Shaping a minibinder for intraflagellar transport protein 25 homolog

The target is intraflagellar transport protein 25 homolog: MRKVDLCLSSEGAEVILATSSDEKHPPENMIDGNLETFWTTTGMFPQEFIVCFHKHVRIERLVIQSYFVRTLRIEKSTSTEPVDFEQWIERDLVHTEGQLQNEEIMAQDDGHATYLRFIITSAFDHFASVYSISAEGIAVSHHS

The starting design is a 67-residue minibinder: MSEEHFKIVYLEIYLDLSGRALEAGGDEDLFRGLIEIVDGDPELREYVENDPEYRAIYEEVKEVMAQ

Here is the predicted structure of the unmutated complex.
Amino acid sequence: MRKVDLCLSSEGAEVILATSSDEKHPPENMIDGNLETFWTTTGMFPQEFIVCFHKHVRIERLVIQSYFVRTLRIEKSTSTEPVDFEQWIERDLVHTEGQLQNEEIMAQDDGHATYLRFIITSAFDHFASVYSISAEGIAVSHHS
Amino acid sequence: MSEEHFKIVYLEIYLDLSGRALEAGGDEDLFRGLIEIVDGDPELREYVENDPEYRAIYEEVKEVMAQ
């Protein structure tokens, strides 16, 4: 089975909801494979976005590249709709001035999902930016 | 990514947020932050002054905070 970055829009992933919208920094920038682009928050925390894989996946590893994110909660769902999210991962990220945060998270379960919900509960400044969300894993089924 | 990338990008985000806040009743902490960033770095000051939209936001923020 081929391991791929499941969060790339070229692999069929889509950001189906984001609580912040800025035409200069849209949510699609998190999944375009380009570290020069980013999504940014435009309002009060918490802020969130939902990635839809449009298939069943097994996630082995997440990599999040961001700036000013303090607390990140990740929930997942195996439903056919973006409902029934369960807490999966929670991290307090480190901030170093002038350096992108690079958080690598290994799945501690089988990583089954059809959706991921990312919740930025707090930040180190008035905003937080997400440059990339990567999910290494395999596609299990297109219609399950 | 360079230190200059983060300085310019974050200034632009601060300006965009401040523009939104000016239309939504203000945000004193955000406005103070913008002023500190711009006034603390001559290169960033020049960057703002050379962009009419950014200059307008910055000048309005200063006007609000002077009241």

The site is made mostly of target loops, with aromatic residues at Phe38, Tyr67, Phe68, Phe127 and Tyr131 and charged ones such as Lys24 and Asp125. The binder lays its first helix across this surface, and its second helix touches target His126. All the complexes here are models, and all the binding outcomes are computed from them rather than measured. Each design is made from the current lead, the best sequence so far, and compared with it.

Should the design with tyrosine in place of Val9 and threonine in place of Asp29 be considered a gain-of-binding variant?

Result: No, it is predicted to lose a great deal of binding, and the start remains the current lead. Binder Val9, in the first helix, rests against target Phe38, while binder Asp29, in the second, only grazes target His126. The variant has no reliable docking position. Tyrosine may crowd the interface, but the two replacements cannot be judged separately.

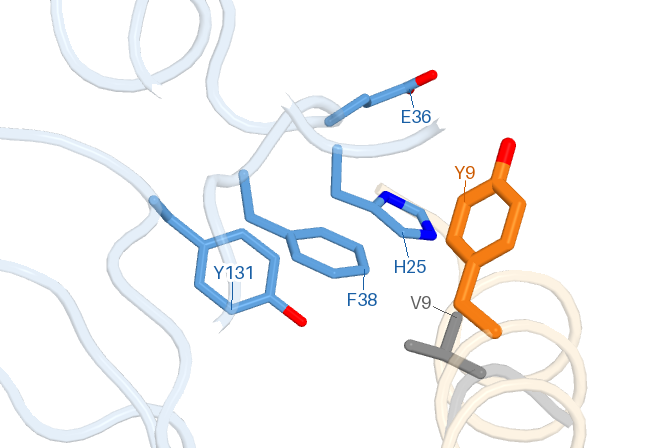
Tyrosine (orange) in place of Val9 (gray), with target His25, Glu36, Phe38 and Tyr131 in blue. These views use one predicted model apiece and draw its polar contacts as dashes; the text goes by what most predictions agree on, which may be fewer bonds.

What happens to binding if we go with glutamate in place of Phe6?

Result: Predicted binding gets much weaker, so Phe6 stays. This first-helix ring nestles among target Tyr67, Gly98, Gln99 and Leu100. With glutamate, the binder cannot be placed with confidence, probably because a charged carboxylate suits this largely nonpolar patch poorly.

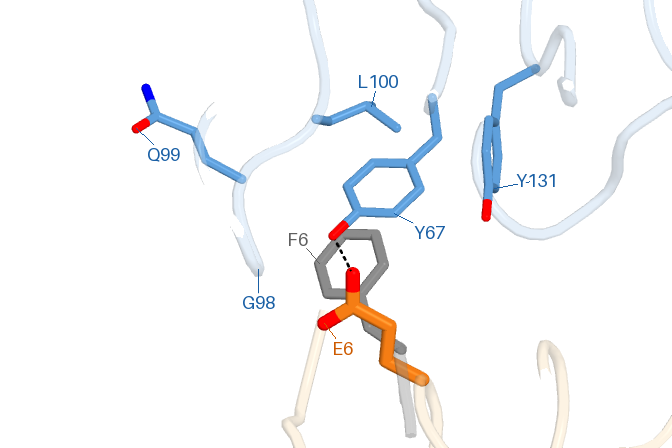
Glutamate in place of Phe6, beside target Tyr67, Gly98, Gln99, Leu100 and Tyr131.

Is there any binding benefit from lysine in place of Tyr14?

Result: Yes, a predicted benefit, and this design becomes the current lead. The first-helix tyrosine hydrogen-bonds to target Asp125 and His126 and lies against Asp125 and Phe127. Lysine gives up the packing but keeps the His126 bond and forms a salt bridge with Asp125. That pairing of opposite charges plausibly explains the gain.

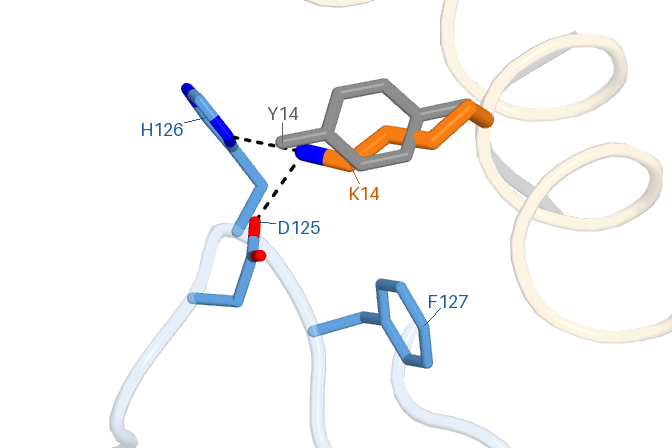
Lysine in place of Tyr14, with target Asp125, His126 and Phe127.

With threonine in place of Leu30, is this a worse binder than the current lead?

Result: Yes, it is expected to bind far worse and is set aside. Leucine reaches from the binder's second helix to target His126, whereas the variant yields no trustworthy complex. Threonine is shorter, more polar and less comfortable in a helix, so it may weaken that contact or the binder's own fold.

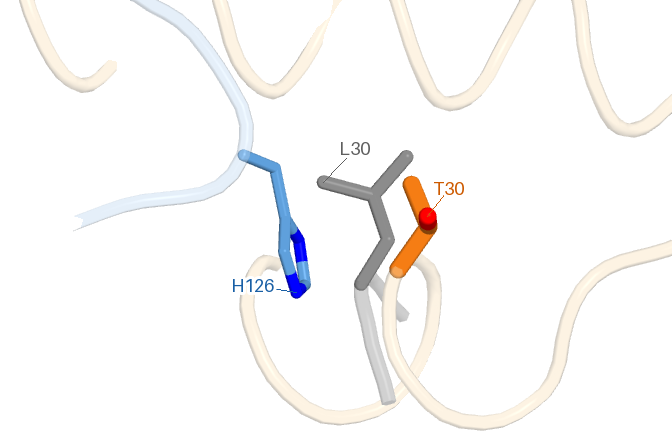
Threonine in place of Leu30, near target His126.

How does phenylalanine in place of Val9 affect the binder's recognition of the target?

Result: Predicted recognition suffers badly, and valine is kept. The compact valine meets target Phe38, but with phenylalanine no convincing bound arrangement emerges. Both side chains are hydrophobic, which suggests that the trouble is too little room for a ring.

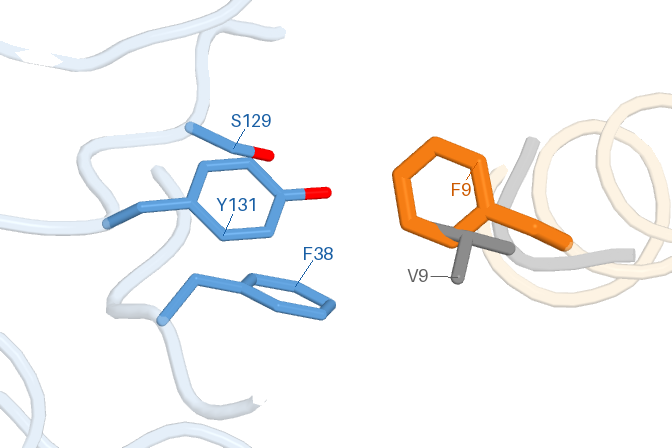
Phenylalanine in place of Val9, with target Phe38, Ser129 and Tyr131.

Does arginine in place of Tyr10 count as a gain-of-binding variant?

Result: Yes, it gains predicted binding and takes over as the current lead. The first-helix tyrosine touches target Phe68, Asp125 and Phe127 and hydrogen-bonds to Asp125. Arginine still lies against both rings and makes a salt bridge with target Glu97, so it seems to supply packing and a useful charge together. Elsewhere, binder Glu3, Phe6 and Ile13 pick up contacts with target Gly98, Tyr131 and Thr40, respectively.

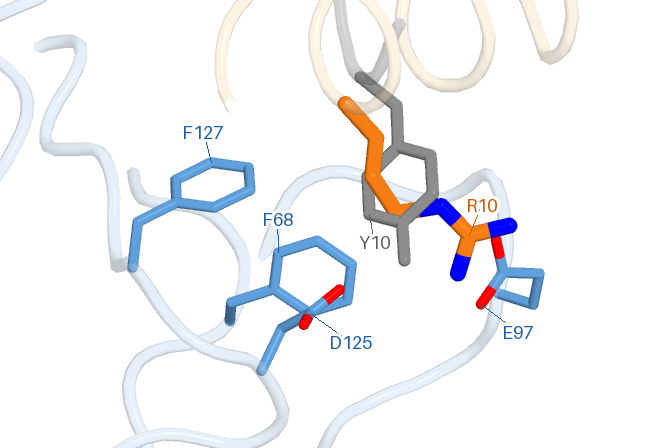
Arginine in place of Tyr10, among target Phe68, Glu97, Asp125 and Phe127.

What happens to binding with valine in place of Leu17?

Result: Modelled binding falls sharply, and the replacement is dropped. From the first helix, leucine reaches target Thr42, His126 and Phe127. Valine makes no lasting contact with the target, apparently being too short to span the gap.

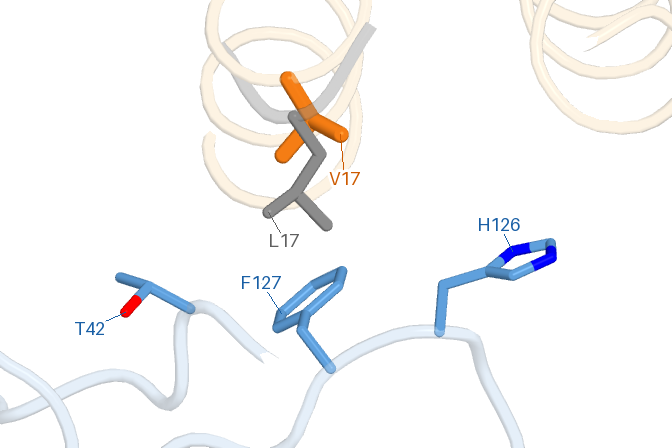
Valine in place of Leu17, with target Thr42, His126 and Phe127.

Now that the binder carries Arg10 and Lys14, is there any benefit from glutamate in place of Phe6?

Result: None. It is again a severe predicted liability and is rejected. Phenylalanine contacts target Tyr67, Gly98, Gln99, Leu100 and Tyr131, while glutamate merely brushes Gly98. Binder Glu3 also loses its packing against target Gly98, and binder His5 its hydrogen bond to target Tyr131. A new hydrogen bond from binder Tyr54 to target Lys24 evidently cannot make up for the vacated patch.

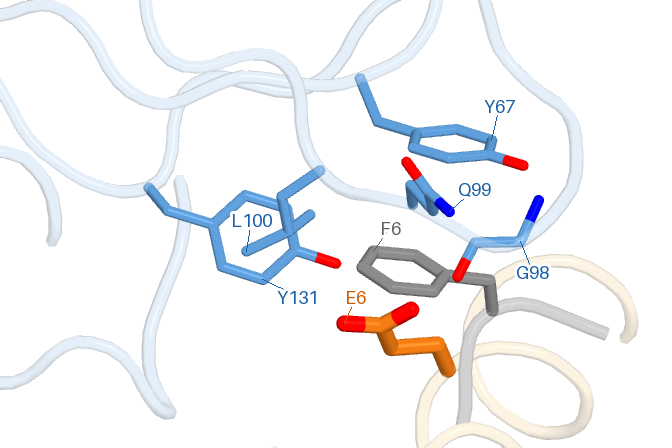
Glutamate in place of Phe6, with target Tyr67, Gly98, Gln99, Leu100 and Tyr131.

Does aspartate in place of Glu3 make a worse binder than the current lead?

Result: No, predicted binding is about the same, and the current lead stands. Glutamate, early in the first helix, leans on target Gly98, while the shorter aspartate only skims Glu97 and Gly98. That packing appears to contribute little.

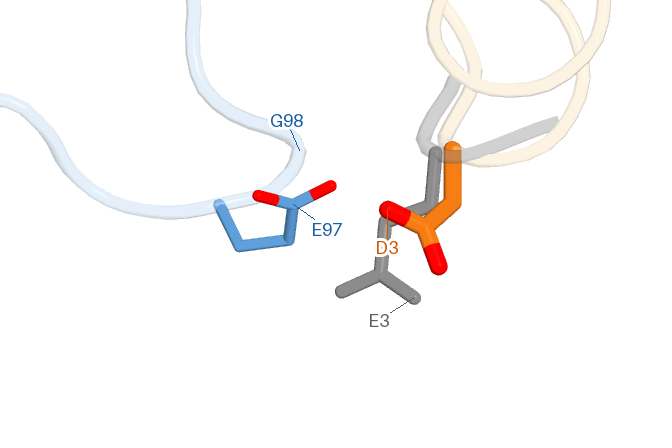
Aspartate in place of Glu3, near target Glu97 and Gly98.

What does aspartate in place of Tyr54 mean for recognition of the target?

Result: Recognition looks essentially the same in the prediction, and tyrosine stays. It sits in the binder's fourth helix and hardly reaches target Lys24. Aspartate could in principle pair with that lysine, but it forms no persistent contact.

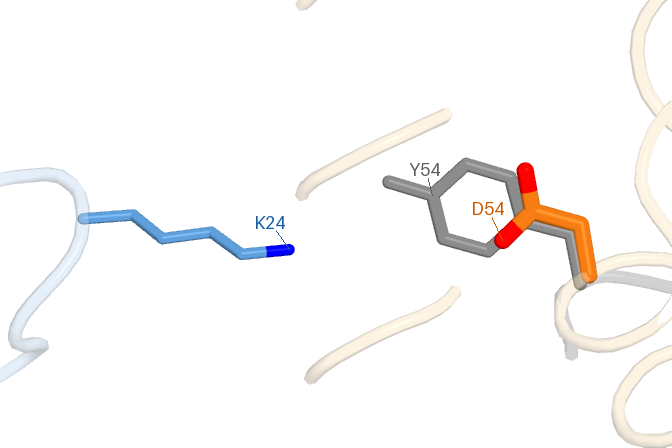
Aspartate in place of Tyr54, with target Lys24.

Should methionine in place of Phe6 be considered a gain-of-binding variant?

Result: No, the computed loss is large, and the design is discarded. Methionine keeps contact with target Tyr67, Gly98 and Leu100 but misses Gln99 and Tyr131. Binder His5 loses its hydrogen bond to target Tyr131, and binder Ile13 its contact with target Thr40. Hydrophobicity alone seems insufficient here without the ring's broad, flat shape.

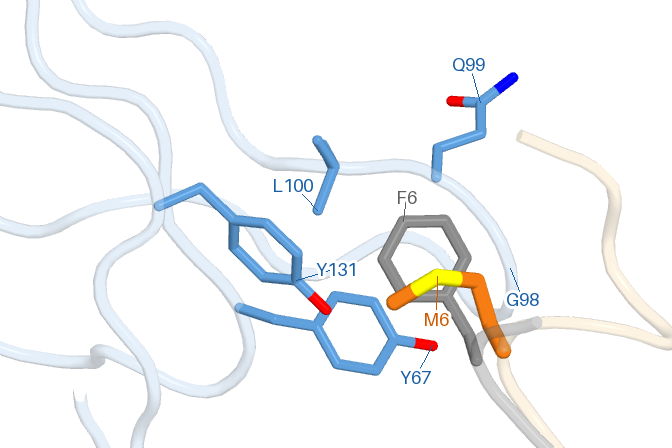
Methionine in place of Phe6, among target Tyr67, Gly98, Gln99, Leu100 and Tyr131.

What happens if we go with phenylalanine in place of Leu17 and valine in place of Leu30?

Result: Predicted binding gets weaker, so both leucines remain. Binder Phe17 meets target Thr42, His126 and Phe127 just as leucine does, but binder Val30 scarcely reaches His126, and binder Arg20 comes away from target Thr42. Shortening position 30 is a plausible cause, though the added bulk at 17 could also matter.

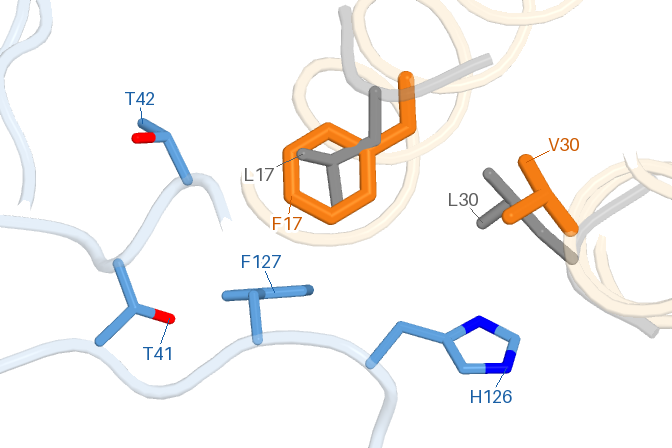
Phenylalanine in place of Leu17 and valine in place of Leu30, with target Thr41, Thr42, His126 and Phe127.

Any binding benefit from aspartate in place of Glu3 together with leucine in place of Arg10?

Result: None. The pair is a major predicted liability and is not kept. In the current lead, binder Glu3 touches target Gly98, and binder Arg10 engages target Phe68, Phe127 and Glu97. The variant has no dependable binding geometry. Since the aspartate alone is about neutral, suspicion falls on leucine, which lacks arginine's reach and charge.

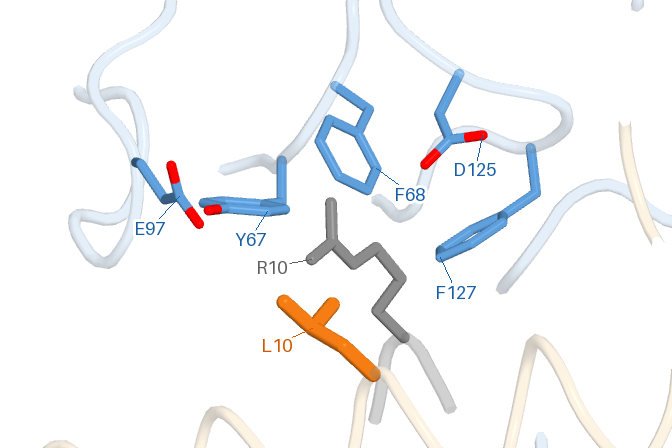
Leucine in place of Arg10, with target Tyr67, Phe68, Glu97, Asp125 and Phe127.

Is the binder worse than the current lead with asparagine in place of Asp51?

Result: No, it is expected to bind about as well, and the current lead is unchanged. Neither side chain in this binder loop holds a contact with the target, which probably explains why removing the charge matters so little.

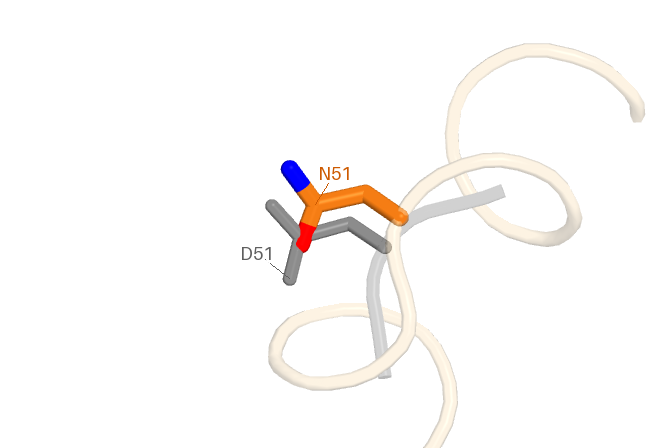
Asparagine in place of Asp51, with no target residue close enough to be drawn.

How is recognition affected by leucine in place of Met1 and tyrosine in place of Lys14?

Result: Predicted recognition improves, making this the current lead. At the binder's N-terminus, leucine keeps methionine's contacts with target Leu100 and Tyr131 and adds Glu36. The returning tyrosine trades lysine's salt bridge with target Asp125 for a hydrogen bond, still bonds to His126, and presses against both residues and Phe127. Binder Asp16 loses its salt bridge to target Lys24.

Neither replacement can take sole credit. Lysine ranks above tyrosine at 14 when the binder has Tyr10, so perhaps Arg10 now provides enough positive charge nearby, or perhaps Leu1 outweighs a cost at 14.

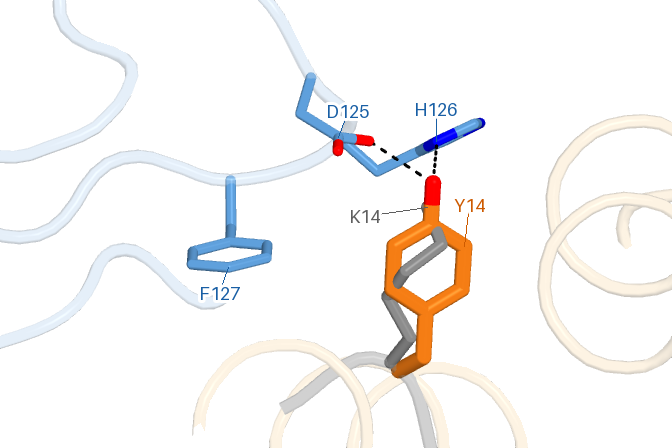
Tyrosine in place of Lys14, beside target Asp125, His126 and Phe127.

Do valine in place of Leu1 and isoleucine in place of Phe6 make a gain-of-binding variant?

Result: No, predicted binding drops steeply, and neither is carried forward. Binder position 1 keeps target Leu100 but exchanges Glu36 and Tyr131 for Leu35. Isoleucine retains all of phenylalanine's partners except target Tyr131. Withdrawal from that ring at both positions may explain the loss, even though binder Asp16 regains its salt bridge to target Lys24 and binder Leu17 gains contact with target Phe127.

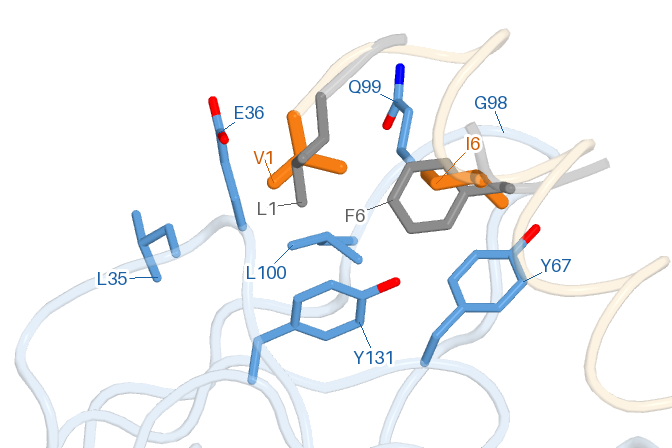
Valine in place of Leu1 and isoleucine in place of Phe6, with target residues including Leu35, Glu36, Tyr67, Leu100 and Tyr131.

What happens to binding with serine in place of Arg20?

Result: Nothing really; predicted binding is roughly unchanged, and arginine stays. From late in the first helix, it hydrogen-bonds to the backbone of target Ser21 and touches Thr42, whereas serine holds no contact. Binder Tyr14 loses its hydrogen bond to target His126, while binder Asp16 recovers its salt bridge to target Lys24. These shifts may cancel, or each may be minor.

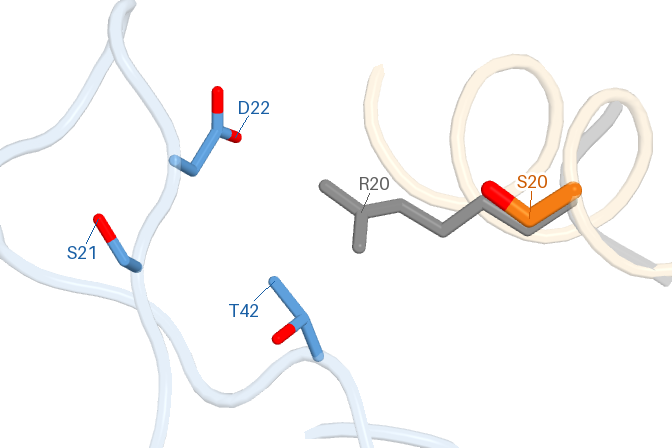
Serine in place of Arg20, near target Ser21, Asp22 and Thr42.

The best design overall is: LSEEHFKIVRLEIYLDLSGRALEAGGDEDLFRGLIEIVDGDPELREYVENDPEYRAIYEEVKEVMAQ

It differs from the start by leucine in place of Met1 and arginine in place of Tyr10, with position 14 back at tyrosine. Its predicted binding is far better than the start's, and its interface is modelled with confidence. In this complex, binder Arg10 forms its salt bridge with target Asp125 rather than Glu97.

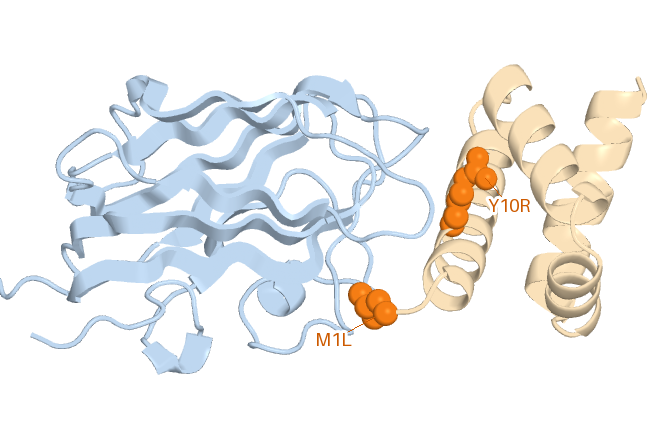
The whole final complex, with the target pale blue, the binder pale orange and the side chains that differ from the start as orange spheres.

The predictions favor a binder whose first helix fits this target closely in shape. They call for phenylalanine at binder position 6, against target Tyr67, Leu100 and Tyr131, and a compact valine at 9, against target Phe38. Leucines at 17 and 30 provide the reach to meet target His126. Binder His5 and Ile13 also sit in the interface, though no replacement tests them.

Near target Asp125 and Phe127, the models prefer side chains that combine packing with polar bonding: arginine at binder position 10, and tyrosine or lysine at 14, with the best design pairing Tyr14 with Leu1. Binder positions 3, 20, 51 and 54 tolerate the single replacements tried. The predictions argue against a ring at 9, an acidic or nonaromatic side chain at 6, short branched residues at 17 or 30, and probably leucine at 10.